# Mutations in a nanobody designed against a Thermoactinomycetaceae RelE/RelB antitoxin

The target is the antitoxin of a RelE/RelB toxin-antitoxin system from Thermoactinomycetaceae.

Target sequence: MLMQPALSTDVRKNWSEFFDMVVRGKPQAVQRNRDLAMFIALPHMREILKRYRFTLEIIQEDDGSFTGELQEVDLMWNTDSIDQLKKILAQDLMEYARNYMEEFNLHFHSPNRRDHFPYVLHVLIHDNLVDIVKLIDGDLERT

Starting nanobody, numbered sequentially along the chain: QVQLQESGGGLVQPGGSLRLSCAASGTTIKYRALGWYRQAPGKERELVASISAYDYTHYAESVEGRFTISRDNVKNTLYLQMNSLKPEDTAMYYCRDYHSNSWGQGTQVTVSS

Structure prediction before any mutation:
Amino acid sequence: MLMQPALSTDVRKNWSEFFDMVVRGKPQAVQRNRDLAMFIALPHMREILKRYRFTLEIIQEDDGSFTGELQEVDLMWNTDSIDQLKKILAQDLMEYARNYMEEFNLHFHSPNRRDHFPYVLHVLIHDNLVDIVKLIDGDLERT
Amino acid sequence: QVQLQESGGGLVQPGGSLRLSCAASGTTIKYRALGWYRQAPGKERELVASISAYDYTHYAESVEGRFTISRDNVKNTLYLQMNSLKPEDTAMYYCRDYHSNSWGQGTQVTVSS
């Protein structure tokens, strides 16, 4: 590994200094036996994740209802209220992201859902639904 | 190869109740958006109810408060509980999986005294 890891015993002994170096300095690798992990401050993680956004595609159905899809995570919804479409998809997205982490081995090791992980993580580092709605691009005007 | 099969339709008196079932095969319905539609003779097919991946629901105004959409992930089956049925609810009812854009063949509901 090109990055020099800190030994886990040294990190445990000097936790406050290590945490301050991560938050105020730079990402750090930690080694415990053969296992490696990384500690990354949340602002640096936001920089990594900022490009993982959601694309909302909307189709008006023959009956006048609207079908919306978040293409990156295969979430869909149909309703006759265009105003609620984005909100409900954002709510489903939050629930999917929580479930992904609760059952991480199931989702991450599925070939179809492995690529969802950075999107899931990007959702989970936000605080509320309003922030999640802001990650969703697209509307009916682009048709 | 998603396949959907509706059942539970029939003849019922006004004010009665009926529960429609939609058995799915070829996919699990867990975490999928699904819907119930209906088509009366001489009318276009219309949305009745839909359910999101995480069970948020939407109902057509004409059925809100009377119908309930739900799913059983163990039985891999979508339901429509229909209460306080009216003659205008008479139609062929279809289920739909939005992800595969698959439809069932339909089940007839007739509300007549």

All structures and effects described here are computed predictions, not measurements, and real binding may differ.

## Design 1: A53->G and H99->Q

Combining A53->G in CDR2 with H99->Q in CDR3 is predicted to diminish binding sharply, so the starting design is kept. Originally, the binder's A53 backbone hydrogen-bonds to target D92, and its H99 rests against target D74 and M76. The mutant cannot be placed reliably on the target. Glycine may loosen the loop, and glutamine lacks histidine's flat ring, but their effects cannot be separated.

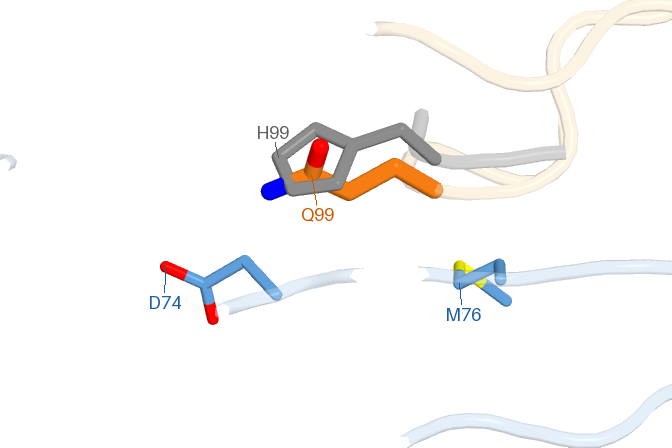
Binder mutation H99->Q beside target D74 and M76, with the old side chain in gray, the new one in orange and target residues in blue. Throughout, dashed lines are the polar contacts of just the one model drawn; only those that persist from model to model count as bonds in the text.

## Design 2: Y31->Q and Y54->F

With Y31->Q in CDR1 and Y54->F in CDR2, predicted affinity is higher, and this becomes the best design so far. Both binder positions face a target helix. Q31 retains the tyrosine's hydrogen bond to target N99 but not its packing there. F54 keeps the backbone hydrogen bond to target D92 and still lies along D92, E95 and Y96, while losing contact with N99. The tyrosine ring at 31 and the hydroxyl at 54 thus appear dispensable, although the contacts do not explain the gain or assign it to either mutation.

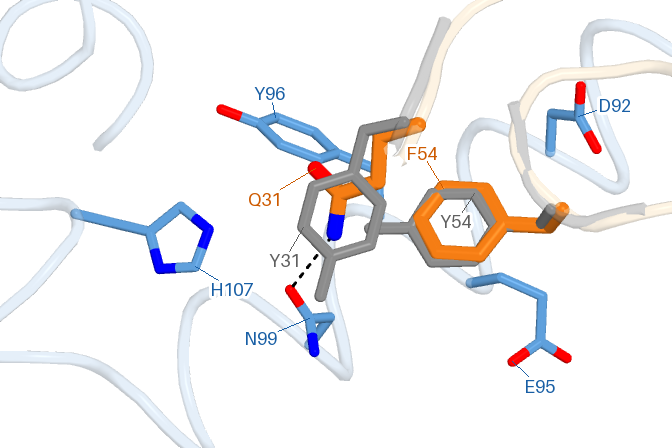
Binder mutations Y31->Q and Y54->F with target D92, E95, Y96, N99 and H107.

## Design 3: S52->M

The CDR2 mutation S52->M is computed to be strongly unfavorable, leaving design 2 in place. The binder's serine sits against W77 on a target strand and hydrogen-bonds to D92 on the helix. With methionine, no dependable bound structure emerges. The longer side chain cannot reproduce the hydroxyl's bond and probably crowds the space between strand and helix.

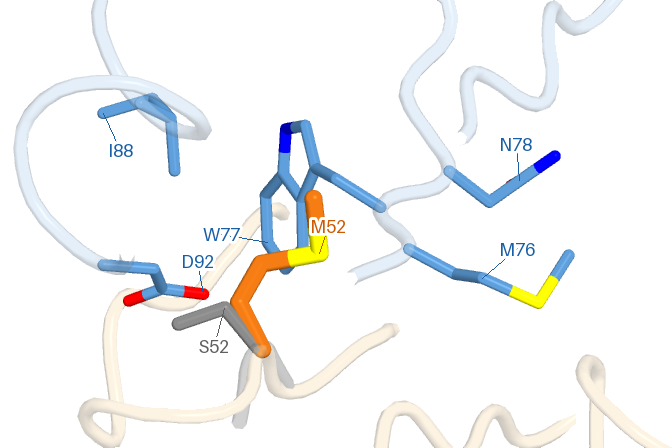
Binder mutation S52->M, overlaid on the earlier design's pose, with target M76, W77, N78, I88 and D92.

## Design 4: F54->W and H58->S

Predicted affinity is lower with F54->W and H58->S, both in CDR2, and neither is retained. The binder's W54 preserves the phenylalanine's contacts and also reaches target N99. Its H58 had lain against target W77, T79 and D80, hydrogen-bonding to T79 and D80. Serine still touches W77 and bonds to T79, but no longer reaches D80. Elsewhere, binder A33 gains contact with target W77, and binder L47 with target T79. Losing D80 plausibly outweighs these additions, though a cost from the tryptophan cannot be excluded.

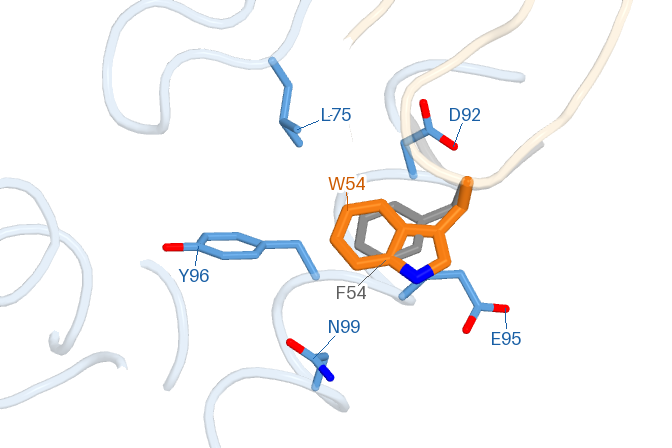
Binder mutation F54->W with target L75, D92, E95, Y96 and N99.

## Design 5: A33->F and H58->F

Introducing A33->F in CDR1 and H58->F in CDR2 is predicted to diminish binding greatly. Design 2 remains the best so far. Before the change, binder A33 touches target M76, and binder H58 hydrogen-bonds to target T79 and D80; afterwards, the binding arrangement is uncertain. Phenylalanine's side chain cannot form those bonds at 58, and its rigid ring may fit poorly at 33. Either could account for the loss.

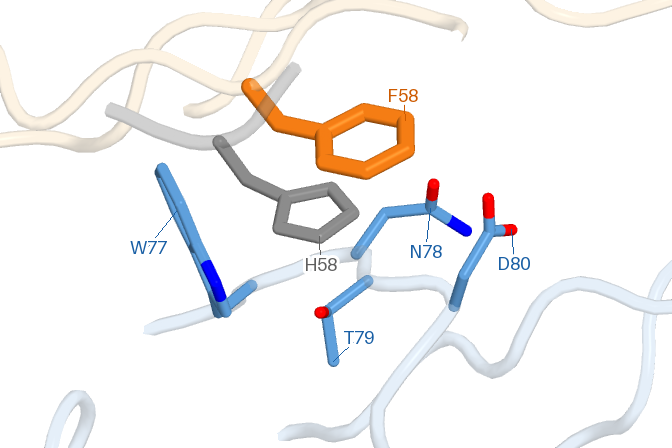
Binder mutation H58->F with target W77, N78, T79 and D80.

## Design 6: S52->Y

S52->Y in CDR2 gives a much lower predicted affinity and is discarded. The serine's contact with target W77 and hydrogen bond to target D92 give way to an unresolved interface. Tyrosine has a hydroxyl too, but carries it at the far end of a large ring. Together with the methionine result, this suggests that binder position 52 has little spare room.

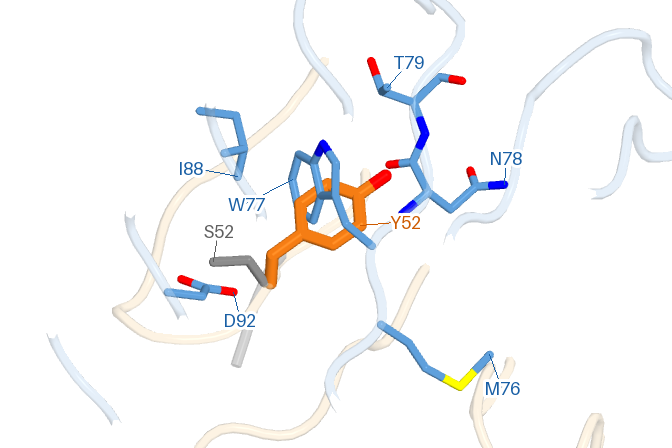
Binder mutation S52->Y, overlaid on the earlier design's pose, with target M76, W77, N78, T79, I88 and D92.

## Design 7: H58->R

On its own, H58->R in CDR2 is predicted to boost binding, and it joins the mutations of design 2 in the best design so far. Like histidine, the binder's arginine lies against target W77 and T79. It replaces the hydrogen bonds to T79 and D80 with bonds to target N78, including its backbone, and a salt bridge to D80. A long, positively charged side chain seems well suited to following this strand to the acidic loop residue at its end. Binder Q31 also gains contact with target Y96, and binder H99 with target L75, while binder S50 loses its hydrogen bond to the N78 backbone.

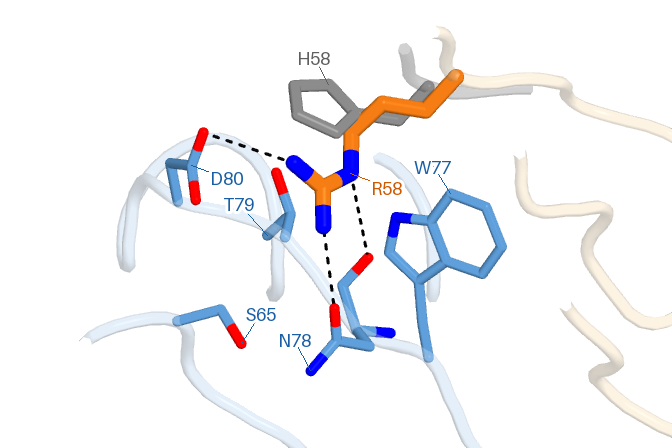
Binder mutation H58->R with target S65, W77, N78, T79 and D80.

## Design 8: S52->R and Y56->F

The CDR2 pair S52->R and Y56->F is computed to be highly unfavorable, so design 7 stands. There, binder S52 touches target W77 and bonds to D92, while binder Y56 nestles against target W77 and I88. The mutant has no credible placement. Arginine could in principle pair with D92, but its bulk is the likelier problem, given the earlier results at 52. The effect of removing the Y56 hydroxyl is not isolated.

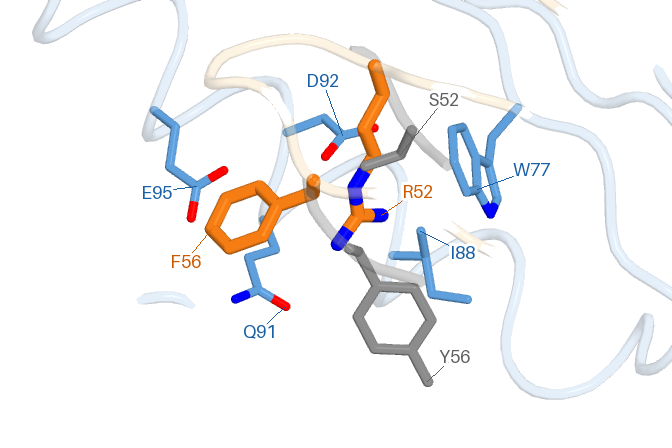
Binder mutations S52->R and Y56->F with target W77, I88, Q91, D92 and E95.

## Design 9: A33->V and R96->I

Predicted affinity falls steeply with A33->V in CDR1 and R96->I in CDR3, and both are dropped. In design 7, binder A33 contacts target M76 and W77, and binder R96 forms a salt bridge with target E61. The new complex is too uncertain to interpret. Isoleucine cannot pair with the glutamate, a plausible cause of the loss, although valine's branching close to the backbone may also contribute.

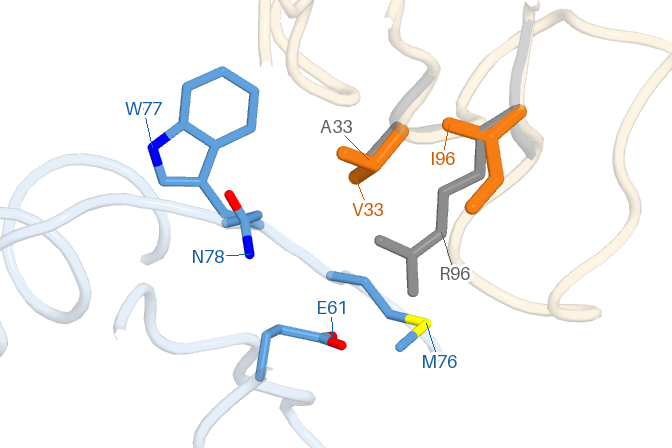
Binder mutations A33->V and R96->I, overlaid on the earlier design's pose, with target E61, M76, W77 and N78.

## Design 10: S52->T and A53->S

Together, S52->T and A53->S in CDR2 are predicted to diminish binding severely, and design 7 is kept. Both original binder residues hydrogen-bond to target D92, with A53 using its backbone. The replacements could chemically do the same, yet no trustworthy complex results. Even threonine's extra methyl group may be too much beside target W77, but the serine at 53 could also be responsible.

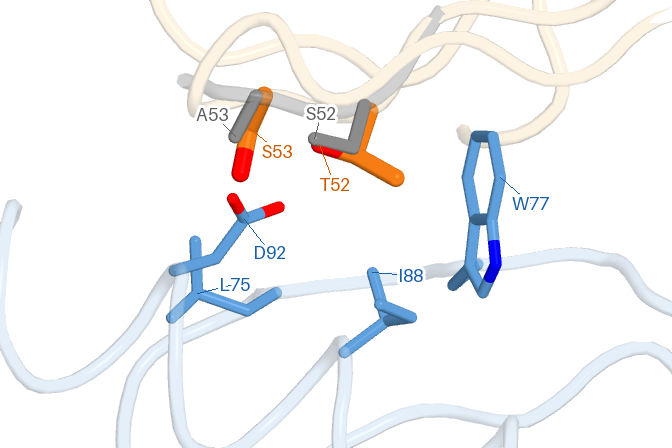
Binder mutations S52->T and A53->S, overlaid on the earlier design's pose, with target L75, W77, I88 and D92.

## Design 11: Q31->V

With Q31->V in CDR1, predicted affinity is far lower, so glutamine stays. In design 7 it leans on target Y96 and hydrogen-bonds to target N99 and R113, whereas the valine variant finds no well-defined position on the target. Tyrosine and glutamine both reach N99 with a polar group. Valine is short and nonpolar, which suggests that binder position 31 needs reach and hydrogen-bonding ability.

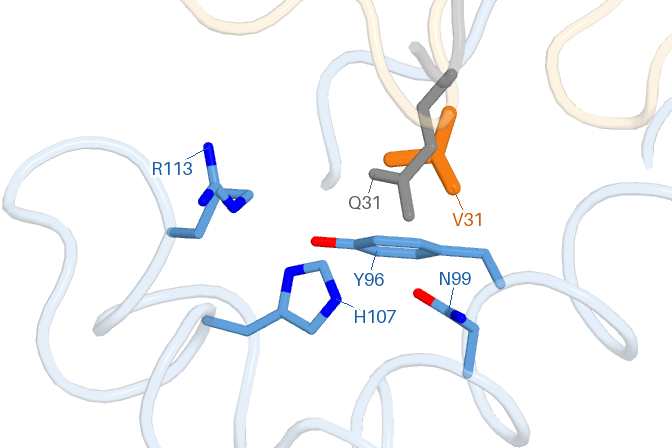
Binder mutation Q31->V with target Y96, N99, H107 and R113.

## Design 12: A33->E and S50->R

A33->E in CDR1 with S50->R in CDR2 is computed to be very unfavorable, and design 7 remains the best so far. Both original binder residues touch target W77, and A33 also meets target M76. How the mutant would sit is unclear. Placing larger, charged groups against these hydrophobic side chains may cause crowding or bury charge, though neither mutation is tested alone.

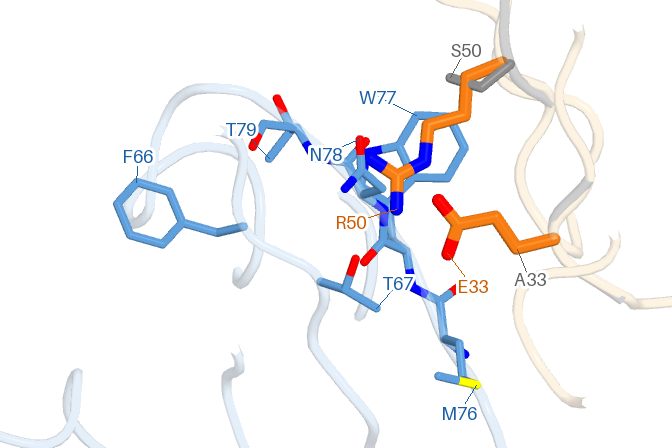
Binder mutations A33->E and S50->R, overlaid on the earlier design's pose, with target F66, T67, M76, W77, N78 and T79.

## Design 13: A33->L and Y56->H

A33->L in CDR1 and Y56->H in CDR2 are jointly predicted to boost binding, making this the best design so far. The binder's L33 keeps alanine's contacts with target M76 and W77 and extends to N78. Its H56 meets target W77 and I88, as the tyrosine did. Binder S50 draws away from target W77, and binder H99 loses target L75. Leucine may cover the hydrophobic patch more fully, without phenylalanine's rigid ring, valine's early branch or glutamate's charge. However, every substitution at 33 comes with a second mutation, and H56 may contribute to this gain.

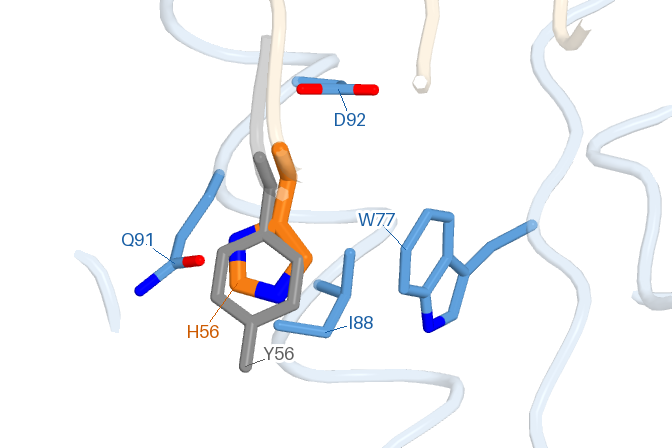
Binder mutation Y56->H with target W77, I88, Q91 and D92.

## Design 14: F54->Y and H99->Q

Predicted affinity is much lower after F54->Y in CDR2 and H99->Q in CDR3, so design 13 is retained. In that design, the binder's F54 lies along target D92, E95, Y96 and N99; tyrosine keeps all but N99. Binder Q99 touches target M76, as the histidine did. These small differences do not explain so large a drop. The direction agrees with design 2 at position 54 and design 1 at position 99, but neither mutation is isolated.

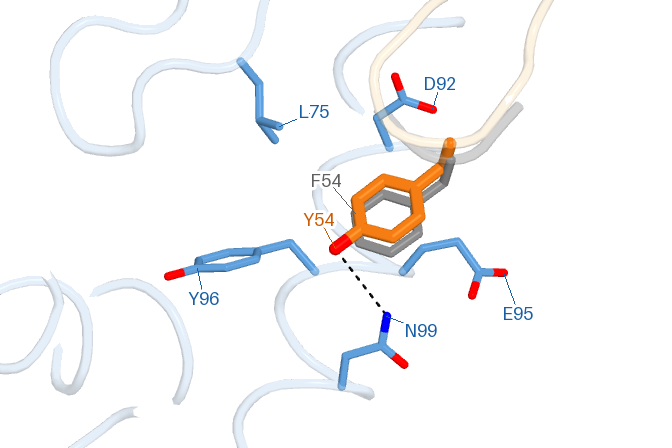
Binder mutation F54->Y with target L75, D92, E95, Y96 and N99.

## Design 15: S50->G and R58->H

The CDR2 mutations S50->G and R58->H are predicted to diminish binding substantially and are not kept. Beforehand, binder S50 only grazes target W77, while binder R58 lies against target W77 and T79, hydrogen-bonds to N78 and pairs with D80. The mutant yields no convincing complex. Giving up arginine probably costs something, as design 7 implies. Yet histidine supports a defined interface in earlier designs, so glycine's flexibility or the changed surroundings may add to the loss.

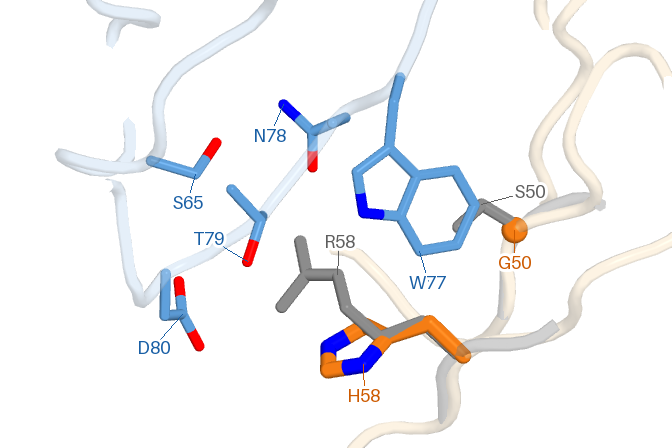
Binder mutations S50->G and R58->H, overlaid on the earlier design's pose, with target S65, W77, N78, T79 and D80.

## Final design and the target's preferences

Design 13 is the best overall, carrying Y31->Q, A33->L, Y54->F, Y56->H and H58->R. Its interface is modelled with confidence, and its predicted affinity is far higher than that of the starting nanobody.

Final sequence: QVQLQESGGGLVQPGGSLRLSCAASGTTIKQRLLGWYRQAPGKERELVASISAFDHTRYAESVEGRFTISRDNVKNTLYLQMNSLKPEDTAMYYCRDYHSNSWGQGTQVTVSS

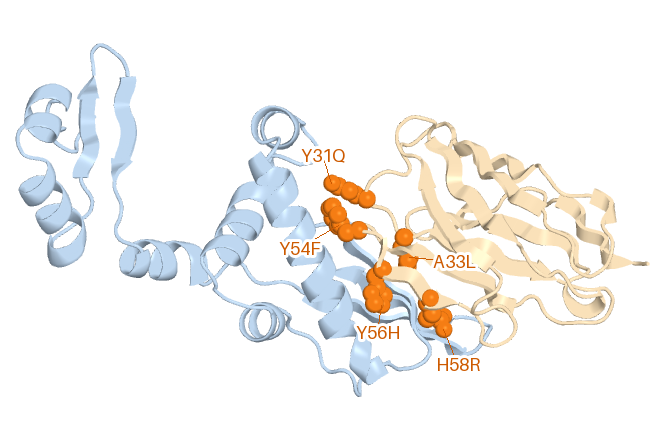
The whole final complex, with the target in pale blue, the binder in pale orange and side chains that differ from the start as orange spheres.

The predictions favor a binder that spans the target's M76–T79 strand and the neighboring helix. Along the strand, the clearest preference is for arginine at binder position 58, bonding to target N78 and pairing with D80. The favored design also covers target M76 with L33, Y98 and H99, sets a histidine ring at 56 against target W77 and I88, and pairs R96 with target E61. The individual contributions of those residues are less certain.

Toward the helix, the predictions favor a small serine at binder position 52 and the A53 backbone, both bonding to target D92. They also favor phenylalanine at 54 lying along the helix, and a long polar residue such as glutamine at 31 reaching target N99.

They argue most directly against bulk at binder position 52 and a short nonpolar residue at 31. Paired mutations suggest, more tentatively, avoiding charged residues at 33 and 50, glycine at 50 or 53, glutamine at 99, and loss of the positive charge at 96.